Biochemist: The target is a MobA-like NTP transferase domain-containing protein from Thermoprotei.

Target sequence: MRIGAVVLAAGEAKRFGKNKLIQNFMGKPIIIRVIESVSFLDRVIIVGKYIEELIPFLKNEIVIYNPKWMLGISESIKLGVRFFQDYDGVLIVLGDMPLLTSETIRKIIINFKESCSAVVPVYNNIRGNPVLISRKLYEQVFSLSGDIGAREILKKRSDLCFVECGVEVVTDVDTESDLTSLQQP

Starting minibinder: MKKKIKLVLFGEDKEDVEENKKILRFLYKYFGKSEEELEEAFKKVEEASKKAGGKIYKVEIEIED

Co-folded model of the target and the binder:
Amino acid sequence: MRIGAVVLAAGEAKRFGKNKLIQNFMGKPIIIRVIESVSFLDRVIIVGKYIEELIPFLKNEIVIYNPKWMLGISESIKLGVRFFQDYDGVLIVLGDMPLLTSETIRKIIINFKESCSAVVPVYNNIRGNPVLISRKLYEQVFSLSGDIGAREILKKRSDLCFVECGVEVVTDVDTESDLTSLQQP
Amino acid sequence: MKKKIKLVLFGEDKEDVEENKKILRFLYKYFGKSEEELEEAFKKVEEASKKAGGKIYKVEIEIED
């Protein structure tokens, strides 16, 4: 099975107030940590508002510019899935999840079976990210609009596969307080 | 070492074409490319948009210094 990774980095970061993805987390920019977790996969980085600040960190990457970044996350997801439309599945990776590791990503992929429409990581009964979307869902992805992610599509499915992961799949940076709190012992 | 990216541009309408051109101008300046090289990239986007006839187009451009 061929799996591509779509790293979502086009967001406005309204609650953070500036480009959160270039902020240092444990010695590295957040976006670099996320890219490293998927570096063993074919991948694309979806950028928008902050493309000018992100480019220095995206050497040797495939970069997709989303000209509609203000219309919500659905536009970025659609571009990534369109890029990988010939792949068996697409891993939808949020750019603001600094605790993701390649071990987490491999665990999600190894649980991808032909019977799964998607693979959803879970921690303490909370559905997390990244979500692996199978080819079965691509048409539904292309119908998304606004600030609606993959969750809306998944609500309609009875063929989801789940994998128990750690706190990394439910941990993102939304505010400066989150960034500070996550780095405290 | 050379700076290098692979840029993929999608678009559907004239507004997207203009937005994509703005991004190309920034990136070509960042990578130290000439105005002649930038105009060639503009032509690629314009031709892809025209050929698509209002449907989604895709353009792949490799940029290195």

Structural biologist: Every structure and binding outcome here is a computational prediction rather than a measurement.

Biochemist: In the first trial, is the interaction with the target likely to be reinforced by the binder swap F10→Y?

Structural biologist: Yes, likely reinforced. On the binder's first strand, either ring rests against target I64, L79 and R82, and binder K58 now reaches target F83. Tyrosine's hydroxyl may suit a hydrophobic patch bordered by arginine. This design becomes the baseline.

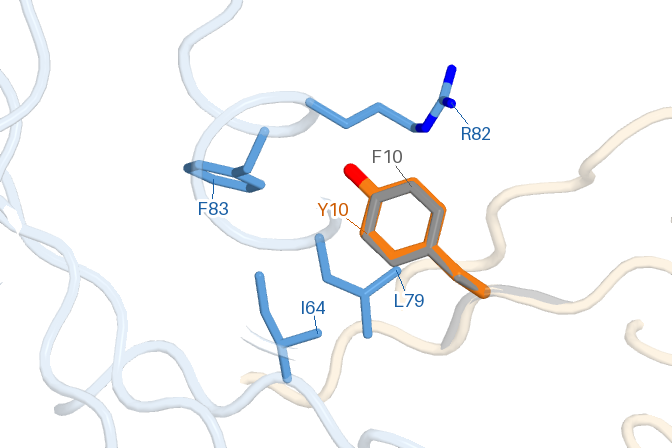
F10→Y beside target I64, L79, R82 and F83, with the old side chain gray, the new one orange and target residues blue. These views use one predicted model apiece and draw its polar contacts as dashes; only those that persist from model to model count as bonds in the text.

Biochemist: Does the E12→P variant bind more tightly than the baseline does?

Structural biologist: No, it's predicted to bind far less tightly. Either residue in this binder loop only grazes target K68, so contacts don't explain the drop. Proline may restrict the loop's shape.

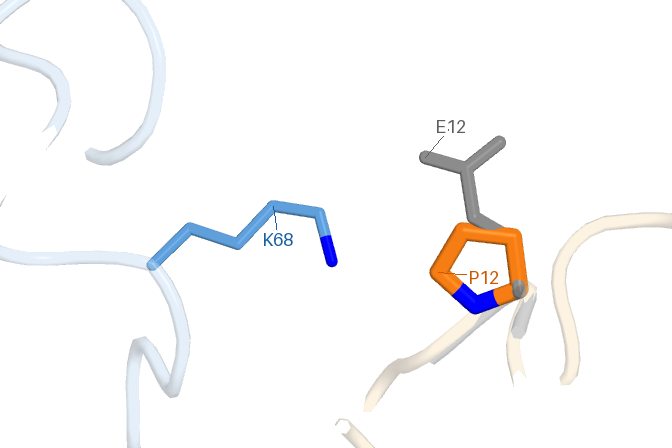
E12→P near target K68.

Biochemist: How's binding affected by E47→D?

Structural biologist: It isn't, really, in the prediction. Neither acid makes lasting contact with the target from this spot on the binder's second helix. The baseline keeps E47.

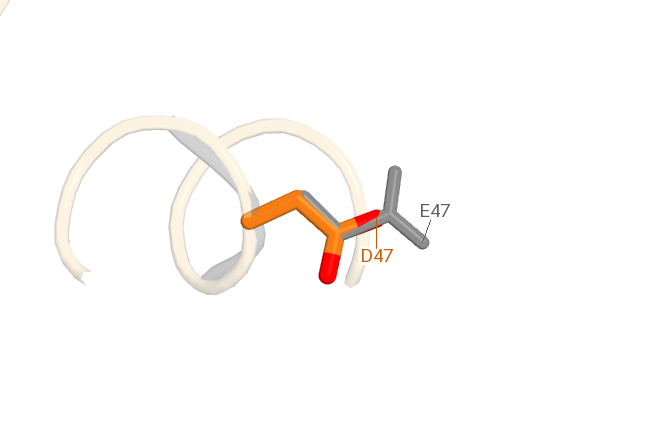
E47→D, with no target residue close enough to show.

Biochemist: Is the V8→F variant a stronger binder?

Structural biologist: No, it's predicted to be much weaker. This first-strand position keeps its backbone hydrogen bonds to target V63 and Y65, but trades packing against target I64 for I62 and F83. Binder L7 and L9 gain contacts, while binder K58 loses target F83. The ring is probably too bulky to sit where valine does.

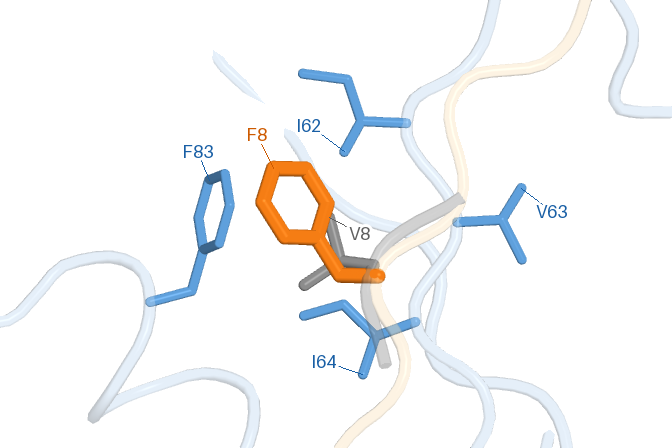
V8→F beside target I62, V63, I64 and F83.

Biochemist: Is the interaction likely to be reinforced by F26→Y?

Structural biologist: No, likely left as is. Either ring, on the binder's first helix, lies against target E52, so the hydroxyl seems to add little. Binder I5 picks up target I55 without evident benefit, and the baseline keeps F26.

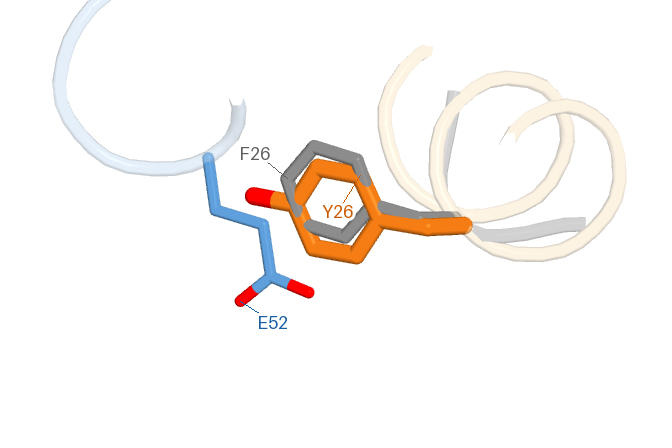
F26→Y next to target E52.

Biochemist: Does D16→F make binding tighter than the baseline's?

Structural biologist: No, the modelled binding is less tight. The first-helix aspartate touches target P67 and forms a salt bridge with target K68. Phenylalanine touches both but cannot pair with the charge. Binder D13 also loses its bridge to that lysine, and binder K58 leaves target F83. Nonpolar contact looks like a poor substitute for charge pairing here.

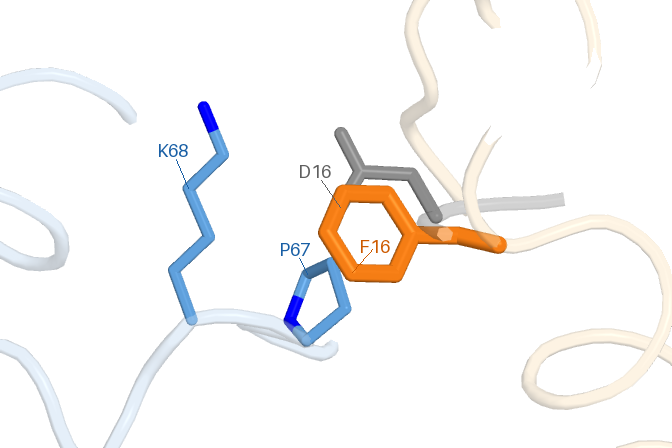
D16→F beside target P67 and K68.

Biochemist: How's binding affected by E60→R?

Structural biologist: Hardly at all, as computed. This position on the binder's second strand only brushes target F83 before and after, which may be why reversing its charge matters so little. The swap isn't kept.

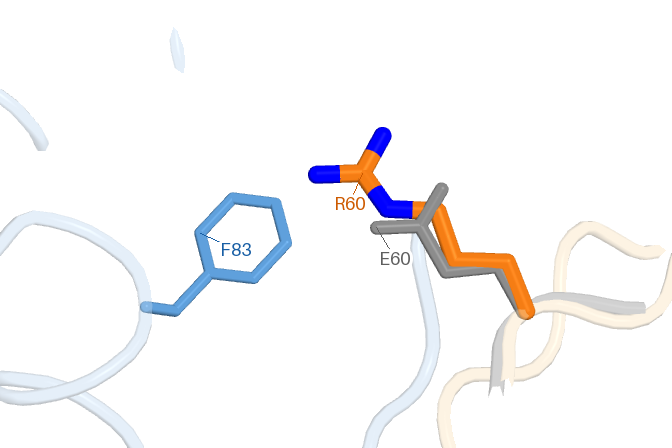
E60→R near target F83.

Biochemist: Is the V8→P variant a stronger binder?

Structural biologist: No, it's expected to be weaker. Proline keeps target I64 and adds I62 and F83, but the backbone hydrogen bonds to target V63 and Y65 disappear. Binder L7 and F26 gain contacts, while binder K58 loses target F83. Lacking an amide hydrogen, proline probably disrupts the pairing between binder and target strands.

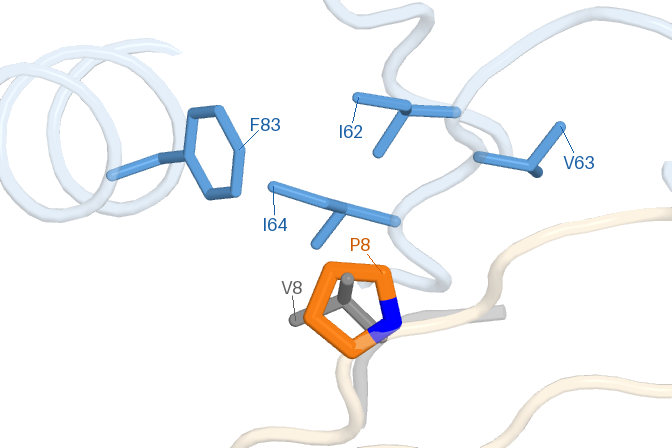
V8→P beside target I62, V63, I64 and F83.

Biochemist: Is F26→I likely to reinforce the interaction?

Structural biologist: No, it likely stays as is. Isoleucine leans on target E52 as phenylalanine does, suggesting that a ring is optional here. Binder L7 gains contact with target V63, but the baseline stands.

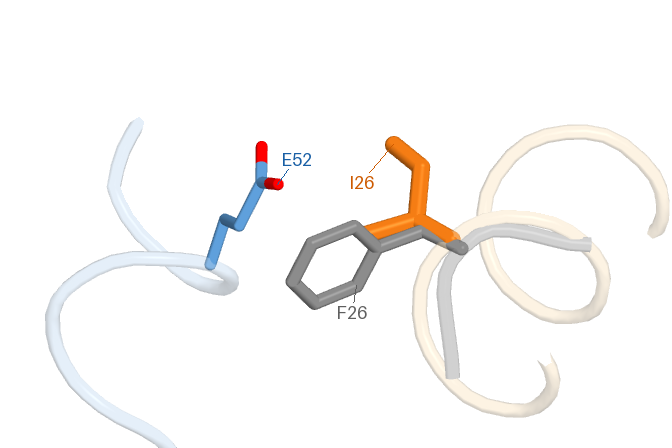
F26→I next to target E52.

Biochemist: Does the L7→F variant bind more tightly than the baseline?

Structural biologist: No, less tightly, by the prediction. The first-strand leucine only skims target V63, whereas phenylalanine presses against it and target I55. Binder F31 also reaches target I55, and binder I5 and D65 meet target K59. However, binder K4 loses its backbone hydrogen bond to target N60, so the extra bulk may pry apart that end of the paired strands.

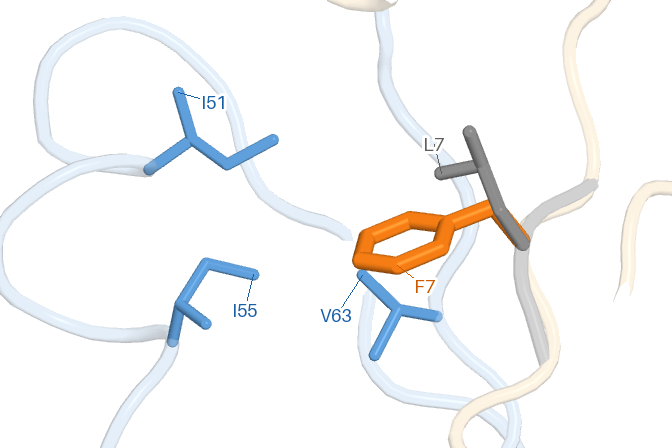
L7→F among target I51, I55 and V63.

Biochemist: How's binding affected by E19→F?

Structural biologist: Negatively, in the model. The first-helix glutamate hydrogen-bonds to target Y65 and rests on target P67. Phenylalanine keeps only the proline contact, so the missing polar bond is the likely cost.

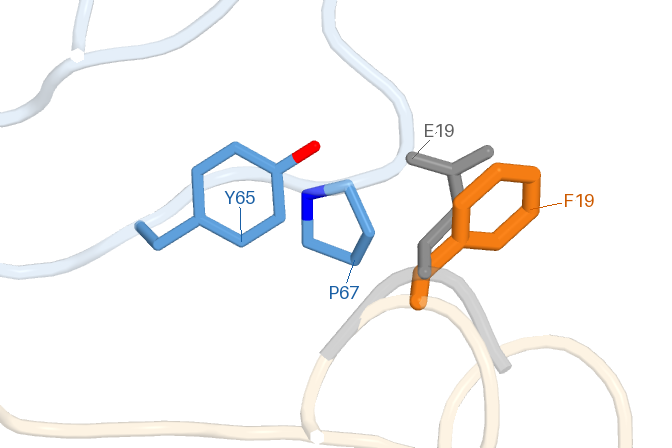
E19→F beside target Y65 and P67.

Biochemist: Is the K4→R variant a stronger binder?

Structural biologist: No, it's predicted to bind about as well. This first-strand position hydrogen-bonds to target N60 through its backbone, which either residue can supply. The baseline keeps lysine.

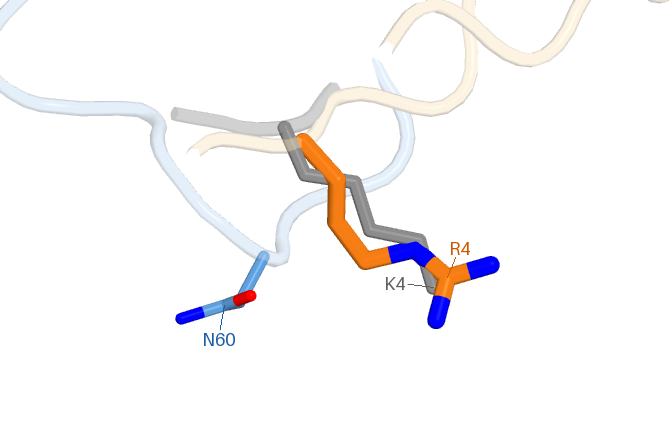
K4→R next to target N60.

Biochemist: Is the interaction likely to be reinforced by I23→L?

Structural biologist: No, likely undermined. Both residues reach from the binder's first helix to target I51 and Y65, so the contacts offer no explanation. Leucine branches farther from the backbone and may fit less snugly.

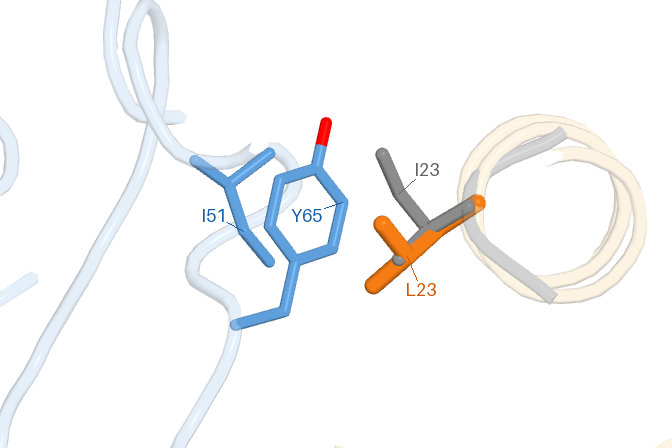
I23→L beside target I51 and Y65.

Biochemist: Does the I63→L variant bind more tightly than the baseline does?

Structural biologist: Yes, it's predicted to bind more tightly. Neither residue at this second-strand position holds a contact with the target, so the interface doesn't account for the gain. Leucine might settle the binder's own fold. It joins Y10 in the baseline.

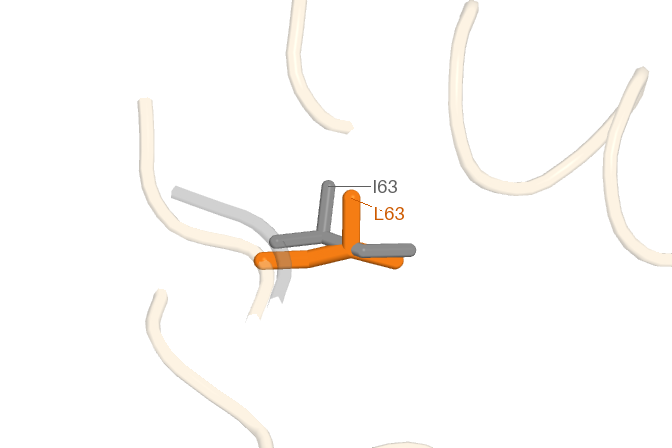
I63→L, with no target residue close enough to show.

Biochemist: How's binding affected by Y10→H?

Structural biologist: Very negatively, as modelled. Tyrosine spans target I64, L79 and R82, while histidine retains only L79. Binder I56 and K58 also lose target R82 and F83, respectively, and new contacts from binder L9, E12 and Y30 don't compensate. The smaller, more polar ring probably covers this patch poorly.

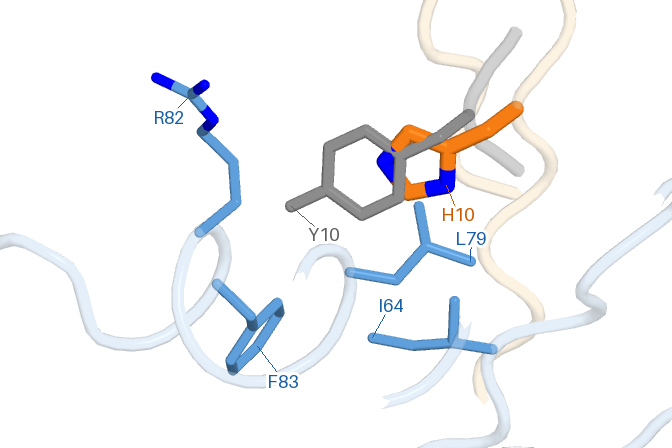
Y10→H beside target I64, L79, R82 and F83.

Biochemist: Is the I23→V variant a stronger binder?

Structural biologist: No, it's expected to bind about as well, so isoleucine stays. Valine keeps target I51 and Y65, while binder I5, L9 and D16 add packing against target I55, Y65 and K68, respectively. Valine shares isoleucine's branching next to the backbone, which may be why it is tolerated better than leucine.

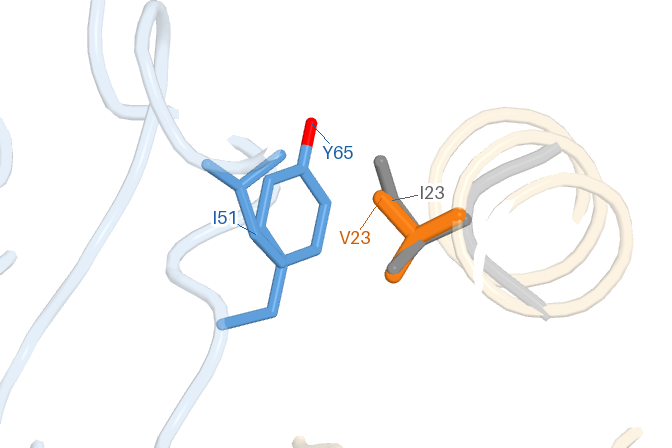
I23→V beside target I51 and Y65.

Biochemist: Is the interaction likely to be reinforced by D16→Y?

Structural biologist: No, likely undermined, and severely. Tyrosine lies against target P67 and K68, but the salt bridges from binder positions 13 and 16 to that lysine vanish, as does binder K58's contact with target F83. Binder E12 forms a replacement bridge without rescuing the design. As with phenylalanine, losing the charge here seems costly.

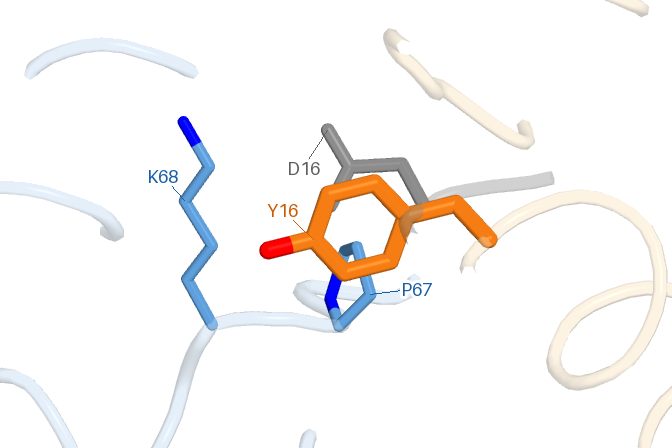
D16→Y beside target P67 and K68.

Biochemist: With L63 now in the binder, does F26→Y give tighter binding than the baseline?

Structural biologist: No, predicted binding is about as tight. Either ring again rests against target E52, with no new contact from the hydroxyl. Phenylalanine stays.

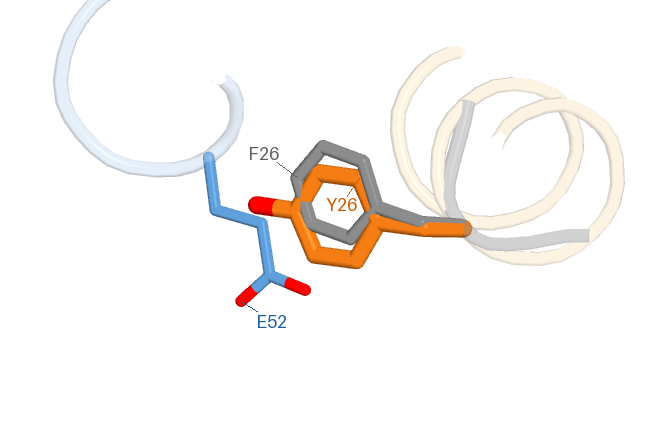
F26→Y alongside target E52.

Biochemist: Which design comes out best overall?

Structural biologist: The one carrying F10→Y/I63→L. It is predicted to bind far better than the starting design, and its interface is modelled with confidence.

Final sequence: MKKKIKLVLYGEDKEDVEENKKILRFLYKYFGKSEEELEEAFKKVEEASKKAGGKIYKVEIELED

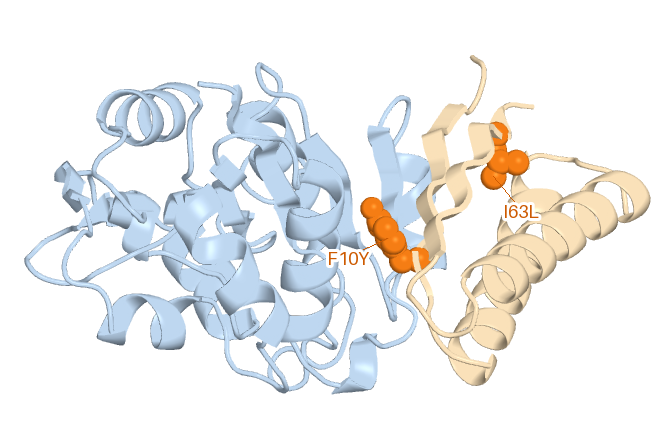
The final complex, with the target pale blue, the binder pale orange and the F10→Y/I63→L side chains as orange spheres.

Biochemist: So what does this target want from a binder?

Structural biologist: The predictions favor a binder strand whose positions 4, 6 and 8 pair with the target's backbone from N60 to Y65. They favor a compact valine at binder position 8 and a large aromatic at 10, with tyrosine the best tried, to cover target I64, L79 and R82.

Beyond that strand, they favor acids at binder positions 13 and 16 facing target K68, a hydrogen-bonding glutamate at 19 for target Y65, and isoleucine or valine at 23 against target I51 and Y65. Leucine at binder position 63 appears to help indirectly, while positions 4, 26, 47 and 60 tolerate the swaps tried.

They argue against giving the binder proline at 8 or 12, phenylalanine at 7, 8 or 19, histidine at 10, an aromatic at 16, or leucine at 23. Extra packing doesn't appear to repay the loss of a backbone hydrogen bond or a salt bridge.